# Designing a minibinder against Acinetobacter RimI

Target, the ribosomal protein S18 acetylase RimI from Acinetobacter: MFIIRPTEDKDLDPILELWENCGITRPWNHPETDFFRKMTQKDNLFLVAEKDNTVIGSIMGGYDGHRGWIHYLAVHPSHQRIGIATALMQNIERRLIAVGCPKVQLMVRADNTSVIDFYEQLDFEKIESVSLGKRLIKD

Starting design, an 82-residue minibinder: MEIFRMPATKENLQKIFREFLDLDDDPESDYYFEVLLEEIEKHPDGELEVTIDPDAPVYFELILYGPNNNPQIALNVRPDER

Structure prediction before any mutation:
């Protein structure tokens, strides 16, 4: 059994450890800052999966008024391939629907075929477009 | 896939744990029962929804909905693999 719930302030250190163990943070990232920025939004779109009072998964959702977005989908390596990532995605999709979000999007590296296959099994489709980014804050 | 929806009450939570989980006297289920009960008490007009899908990796899901059909907390159960 495990629960999915909104992230709480007490989850900071467990989430940072989870993200490090999953290898989803980079040296130039500021994951503590990302955590507090998202908590300030108070949108209930930042979720944890908890088993035995231990954070074993996370998902960071967002709705910008046009599209939903997914970031920081992570499942602890010891708990992978047992449906936790699917349950996190289904829960965030319900929350996005409840706020009137019509479509959710995410980004995956083009060479990450296993992750692409996971999302395609959840009825995600590839979008034929180019992603462009610009850094606004040098941190 | 079957979906059941009911008022979020202690009695309905007890029925769900007895009828769908069959986990009487299990310390793990007692912990999650108390976690869910604490959240139910925060939402006096809340609803519980049970989804059972034997073909899904997470075959049982219980969701507490708050006001305006907003999800609050979910319990997920997977097939026991031993």
């Amino acid at each position: 059994m495990f629960i999915i719930r909104p992230t709480e302030d007490k989850d900071l250190d467990p989430i940072l450890e989870l993200w490090e163990n999953c290898g989803i943070t980079r040296p130039w990232n500021h994951p503590e800052t990302d955590f507090f920025r998202k908590m300030t939004q108070k949108d209930n779109l930042f979720l944890v999966a908890e088993k035995d009072n231990t954070v074993i998964g996370s998902i960071m959702g967002g709705y910008d008024g046009h599209r939903g977005w997914i970031h920081y989908l992570a499942v602890h390596p010891s708990h992978q391939r047992i449906g936790i990532a699917t349950a996190l995605m289904q829960n965030i999709e319900r929350r996005l629907i409840a706020v009137g979000c019509p479509k959710v999007q995410l980004m995956v590296r083009a060479d990450n075929t296993s992750v692409i296959d996971f999302y395609e099994q959840l009825d995600f489709e590839k979008i034929e477009s180019v992603s462009l980014g610009k850094r606004l804050i040098k941190d | 896939m079957e979906i059941f929806r009911m008022p979020a009450t202690k009695e309905n939570l007890q029925k769900i744990f007895r009828e769908f989980l069959d986990l009487d006297d299990d310390p793990e289920s007692d912990y999650y029962f108390e976690v869910l009960l604490e959240e139910i008490e925060k939402h006096p007009d809340g609803e519980l929804e049970v989804t059972i899908d034997p073909d899904a990796p997470v075959y049982f899901e219980l969701i507490l909905y708050g006001p305006n059909n907003n999800p609050q907390i979910a319990l997920n159960v997977r097939p026991d693999e031993r």

The site combined the target's N-terminal strand, a helical stretch running from I82 to V99, and neighbouring residues such as E50 to N53. The binder's strand 4 paired with that N-terminal strand, its strand 3 faced the target's R94, and its helix 2 lay against the target's M1.

Every structure and binding outcome here was computed rather than measured. Each step was compared with the baseline, meaning the best design up to that point.

## Strand 4 and the loop after it

The first step, P71D in the binder's strand 4, produced no change in predicted binding. Proline had packed against the target's R94 and R95 and made a backbone hydrogen bond to R95. Aspartate gave these up for a hydrogen bond to the target's N44, while the binder's Q72 began packing on R95. Gains and losses may have cancelled, and proline stayed.

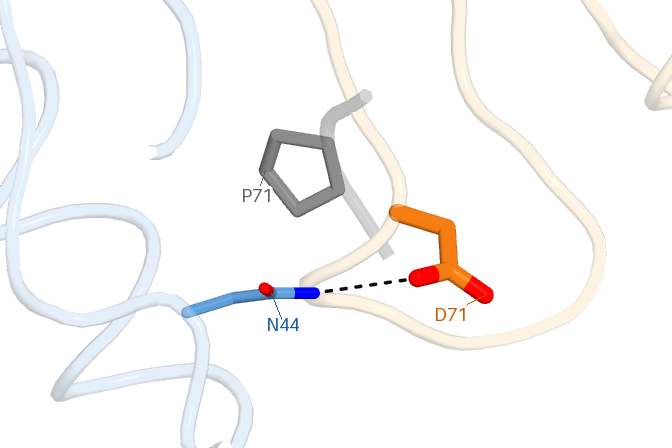
P71D near the target's N44, with the old binder laid onto the new pose, the old side chain gray, the new one orange and target residues blue. Throughout, dashed lines are the polar contacts of just the one model drawn; a bond that most other predictions lack is treated as absent in the text.

With A74L, predicted affinity declined from the baseline. Alanine's backbone had hydrogen-bonded to that of the target's I4, as part of the strand pairing. The leucine variant could not be placed on the target with confidence, so crowding by the larger side chain was only a possible explanation. Alanine was retained.

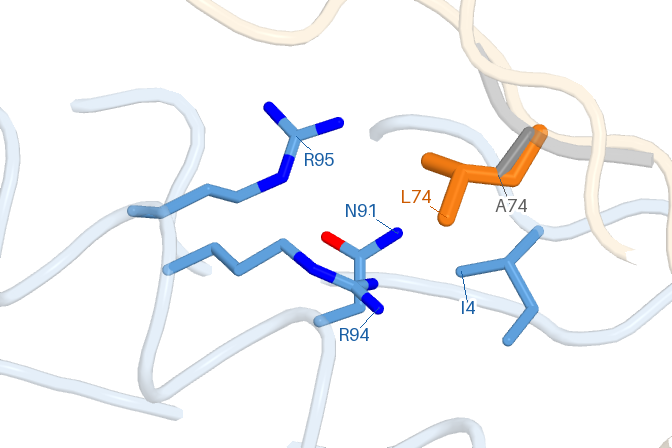
A74L beside the target's I4, N91, R94 and R95.

The L75I mutation, one residue along, seemed to hurt modelled binding. Leucine had rested on the target's M1 and I3, whereas isoleucine left the complex's arrangement uncertain. Isoleucine branches closer to the backbone and perhaps fitted that surface less well. The mutation was dropped.

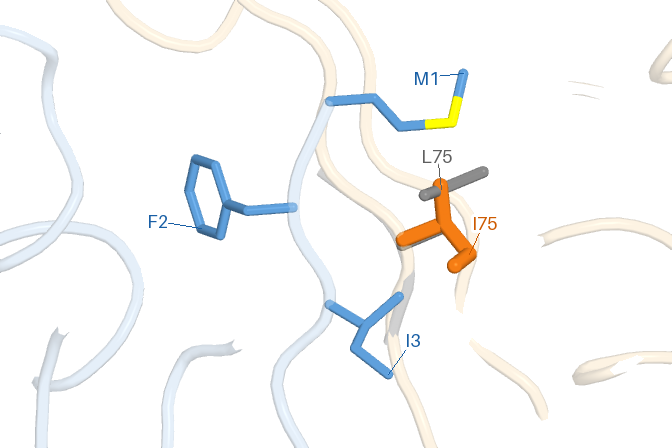
L75I with the target's M1, F2 and I3.

Predicted affinity was higher than the baseline's when L75F and R78L were made together. F75 covered the target's M1 and I3, as leucine had, but with a broad aromatic ring. In the following loop, R78 had touched the target's F2 and I82 while sitting near its K51, another positive charge. L78 removed that like-charge pairing and packed on F2, R81 and G83.

The binder's helix 2 also gained packing, with S29, Y31 and Y32 meeting the target's M1, N53 and F2, respectively, although a few contacts elsewhere disappeared. Better nonpolar coverage and less repulsion were both plausible causes, and neither mutation could take sole credit. Both entered the baseline.

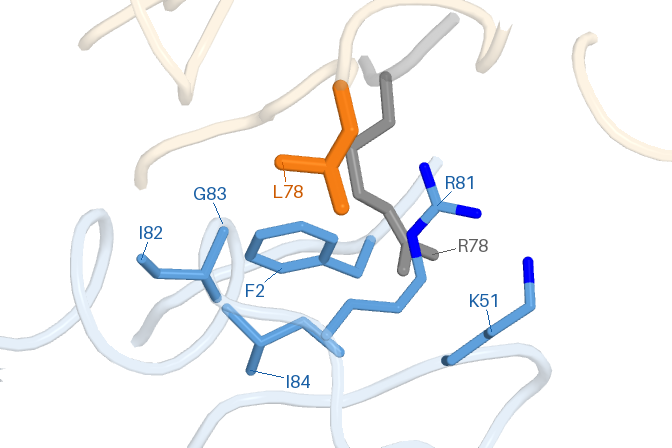
R78L among the target's F2, K51, R81, I82, G83 and I84.

The next step, A74M with L78Y, produced weaker predicted binding. M74 preserved the backbone bond to the target's I4 and added packing on I4, A87 and N91. Y78 still touched the target's F2 but exchanged R81 and G83 for I82, and the salt bridge from the binder's E81 to the target's R81 was lost. Either larger side chain might have disturbed the fit, despite methionine's extra contacts. Neither was kept.

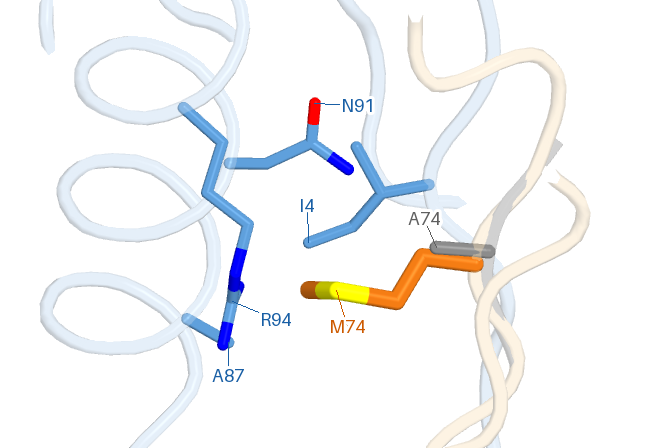
A74M with the target's I4, A87, N91 and R94.

For L78K alone, the prediction was a decline in affinity. Lysine touched only the target's I82, giving up leucine's hold on F2, R81 and G83, and the binder's E81 again lost its salt bridge to R81. A positive side chain probably suited this spot poorly, with the target's K51 and R81 nearby. L78 stayed.

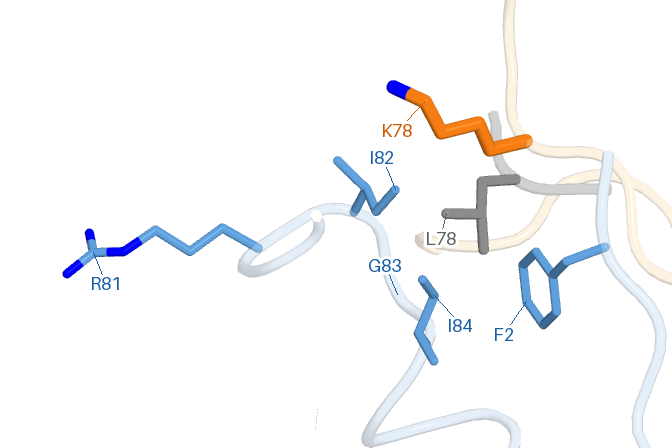
L78K near the target's F2, R81, I82, G83 and I84.

Back in strand 4, N76K appeared to hurt binding in the model. Lysine retained asparagine's backbone bond and packing with the target's F2, and also reached A87. However, the binder's V58 lost contact with A87, and its L78 with the target's R81. A long, charged side chain may have been awkward in these nonpolar surroundings, and it was not adopted.

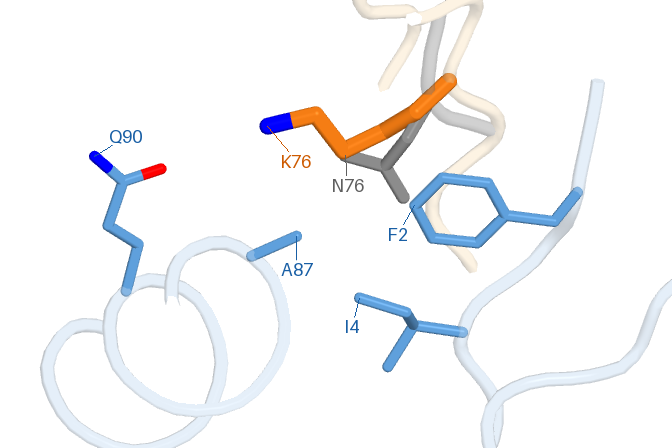
N76K beside the target's F2, I4, A87 and Q90.

## Strand 3 and the target's helix

The variant carrying E61Y and I73K had lower predicted affinity than the baseline. In the binder's strand 3, E61 had formed a salt bridge with the target's R94. Tyrosine replaced this with packing on Q90, N91 and R94 and hydrogen bonding to N91. In strand 4, I73 had touched the target's I3, whereas K73 lay against the similarly charged R5. The binder's Y31 also lost its contacts with the target's E50 and N53. Less favorable charge pairing could have explained the result, but the mutations were not separated, and both were discarded.

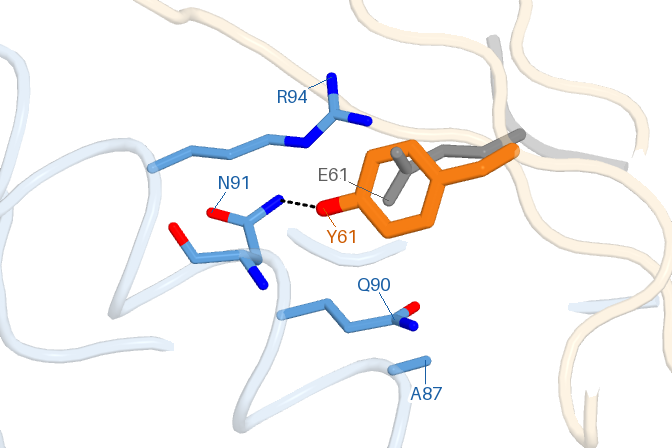
E61Y facing the target's A87, Q90, N91 and R94.

Y65W, also in strand 3, produced essentially unaltered binding in the prediction. Tyrosine had packed on the target's R94, while tryptophan only grazed it, and the binder's S29 slipped off the target's M1. These contacts apparently contributed little, and tyrosine remained.

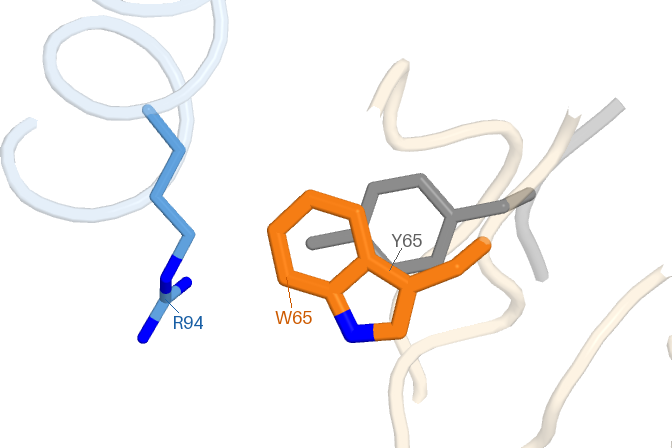
Y65W next to the target's R94.

## The surface around the target's F2 and A87

Combining V58I and N76V brought no real departure from the baseline's predicted affinity. In a binder loop, V58 had touched the target's G83 and A87, and isoleucine shifted to T86 and A87. V76 kept asparagine's backbone bond and packing with the target's F2 and added A87, while the binder's S29 lost its packing on the target's M1. The pair was not carried forward.

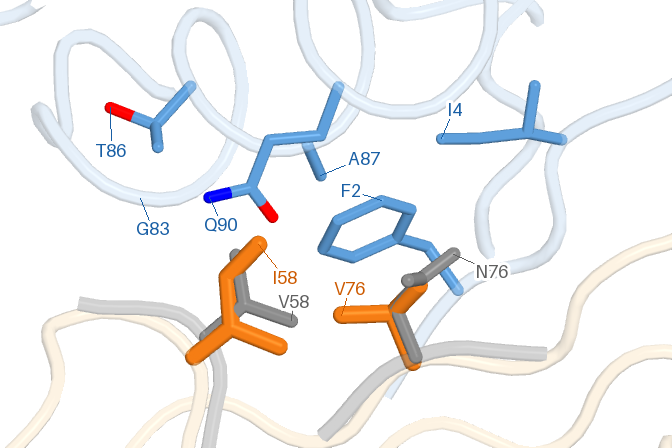
N76V and V58I with the target's F2, I4, G83, T86, A87 and Q90.

V58I by itself seemed to do nothing for computed binding. Isoleucine kept valine's contacts with the target's G83 and A87 and extended to F2, and the binder's E81 gained a salt bridge to the target's K51. These additions brought no evident benefit, so V58 stayed.

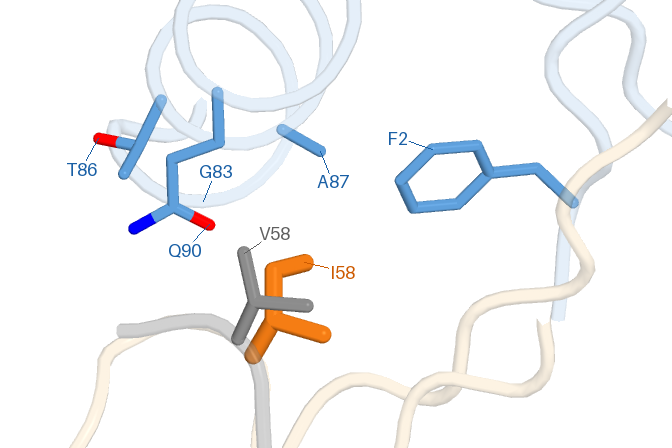
V58I near the target's F2, G83, T86, A87 and Q90.

With N76V alone, predicted affinity was higher than the baseline's. Valine maintained the backbone bond and packing with the target's F2 and added A87, with no losses elsewhere. Lysine had reached A87 too, so the advantage probably came from making that contact with a compact, nonpolar residue well suited to a strand. The gain had been absent alongside V58I, perhaps because both side chains pressed on A87. N76V joined the baseline.

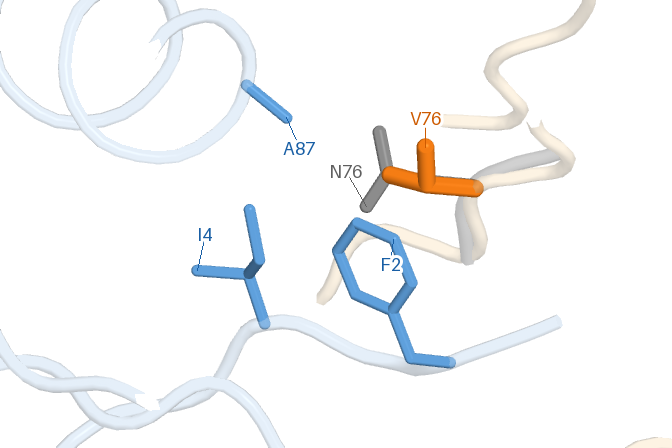
N76V with the target's F2, I4 and A87.

## The flanks and core of the strand pairing

S29A, in the binder's helix 2, produced about the same predicted binding. Serine had been only in glancing contact with the target's M1, and alanine packed against it. The added nonpolar contact was presumably too small to matter, and serine was retained.

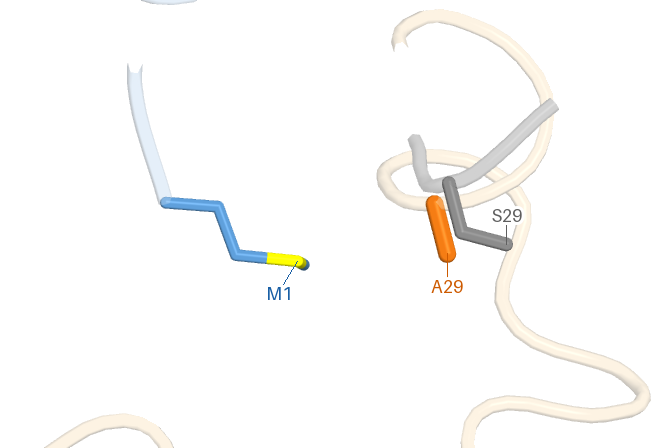
S29A beside the target's M1.

For N70F, in strand 4, the prediction was an improvement over the baseline. Asparagine had merely brushed the target's A98. Phenylalanine lay across N44, R95, A98 and V99, and elsewhere the binder's E28 gained contact with the target's D52. The ring likely helped by covering the nonpolar A98 and V99, a surface that the short, polar asparagine had left largely unused. F70 became part of the baseline.

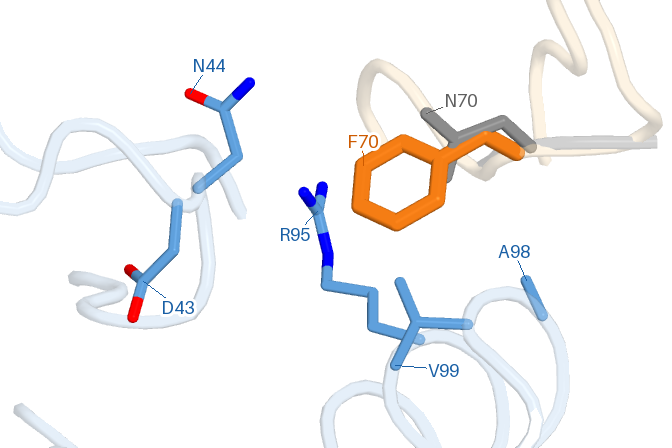
N70F among the target's D43, N44, R95, A98 and V99.

Together, I63V and F75R seemed to hurt modelled binding severely. Shortening the binder's I63 to valine almost removed its contact with the target's R94. R75 still touched the target's M1 but lost phenylalanine's packing on I3. In helix 2, the binder's E28 lost its salt bridge to the target's K51 and its contact with D52, and Y32 came away from F2. Placing a charge against a hydrophobic patch was a likely cause, though I63V may have contributed. Neither mutation was kept.

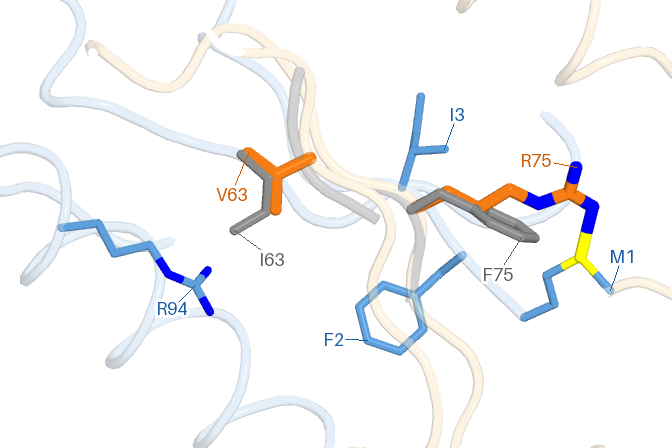
F75R and I63V with the target's M1, F2, I3 and R94.

Predicted affinity was lower than the baseline's with V58I and Q72F. I58 touched the target's T86 and A87, as valine did in this baseline, and F72 kept glutamine's backbone bond to the target's R95. The visible loss was at the binder's F70, which came off the target's A98 and V99. The new ring may have displaced it, but V58I had earlier appeared to cancel the benefit of V76 and could also have been responsible. Both were rejected.

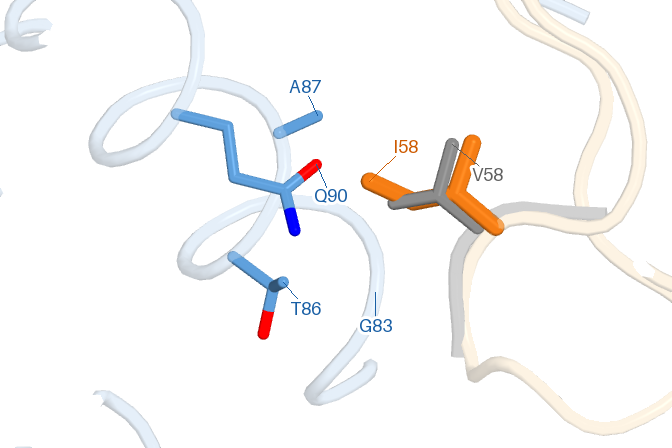
V58I near the target's G83, T86, A87 and Q90.

## What this target wants

The best design carried N70F, L75F, N76V and R78L. It had a confidently modelled interface and was predicted to bind far better than the starting design.

Final sequence: MEIFRMPATKENLQKIFREFLDLDDDPESDYYFEVLLEEIEKHPDGELEVTIDPDAPVYFELILYGPNNFPQIAFVVLPDER

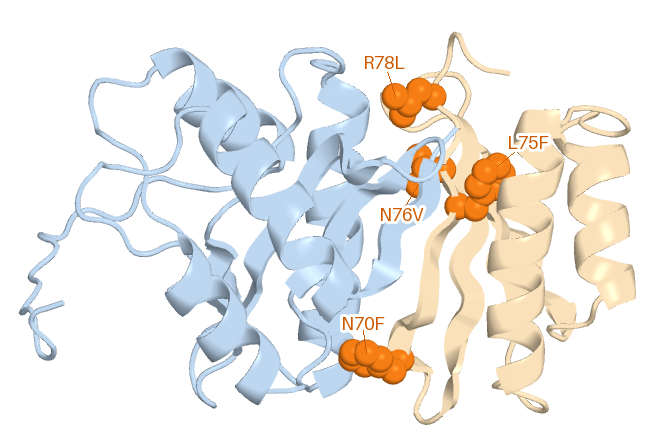
The whole final complex, with the target pale blue, the binder pale orange and the side chains that differ from the start as orange spheres.

The predictions favored a binder strand paired with the target's F2 and I4 through the backbones of positions 76 and 74, with well-fitted nonpolar side chains along it. The preferred set was an aromatic ring at 70 over the target's A98 and V99, a small alanine at 74, phenylalanine at 75 over M1 and I3, a compact valine at 76 between F2 and A87, and leucine at 78 against F2, R81 and G83.

Around that strand, the favored design kept the binder's E61 and I63 against the target's R94, and Y31 and Y32 against the region of E50 to N53 and the N-terminus. The binder's acidic E28 and E81 met the target's K51, with E81 also reaching R81. The substitutions tried singly at binder positions 29, 58, 65 and 71 made little difference.

The predictions argued against lysine at 76 or 78, leucine at 74 and isoleucine at 75. Positive charge at 73 or 75, tyrosine at 61 or 78, methionine at 74, valine at 63 and phenylalanine at 72 were also suspect, though each was seen only in combination. Extra contacts alone were a poor guide, since the favored side chains covered nonpolar surface while leaving their neighbours' fit largely intact.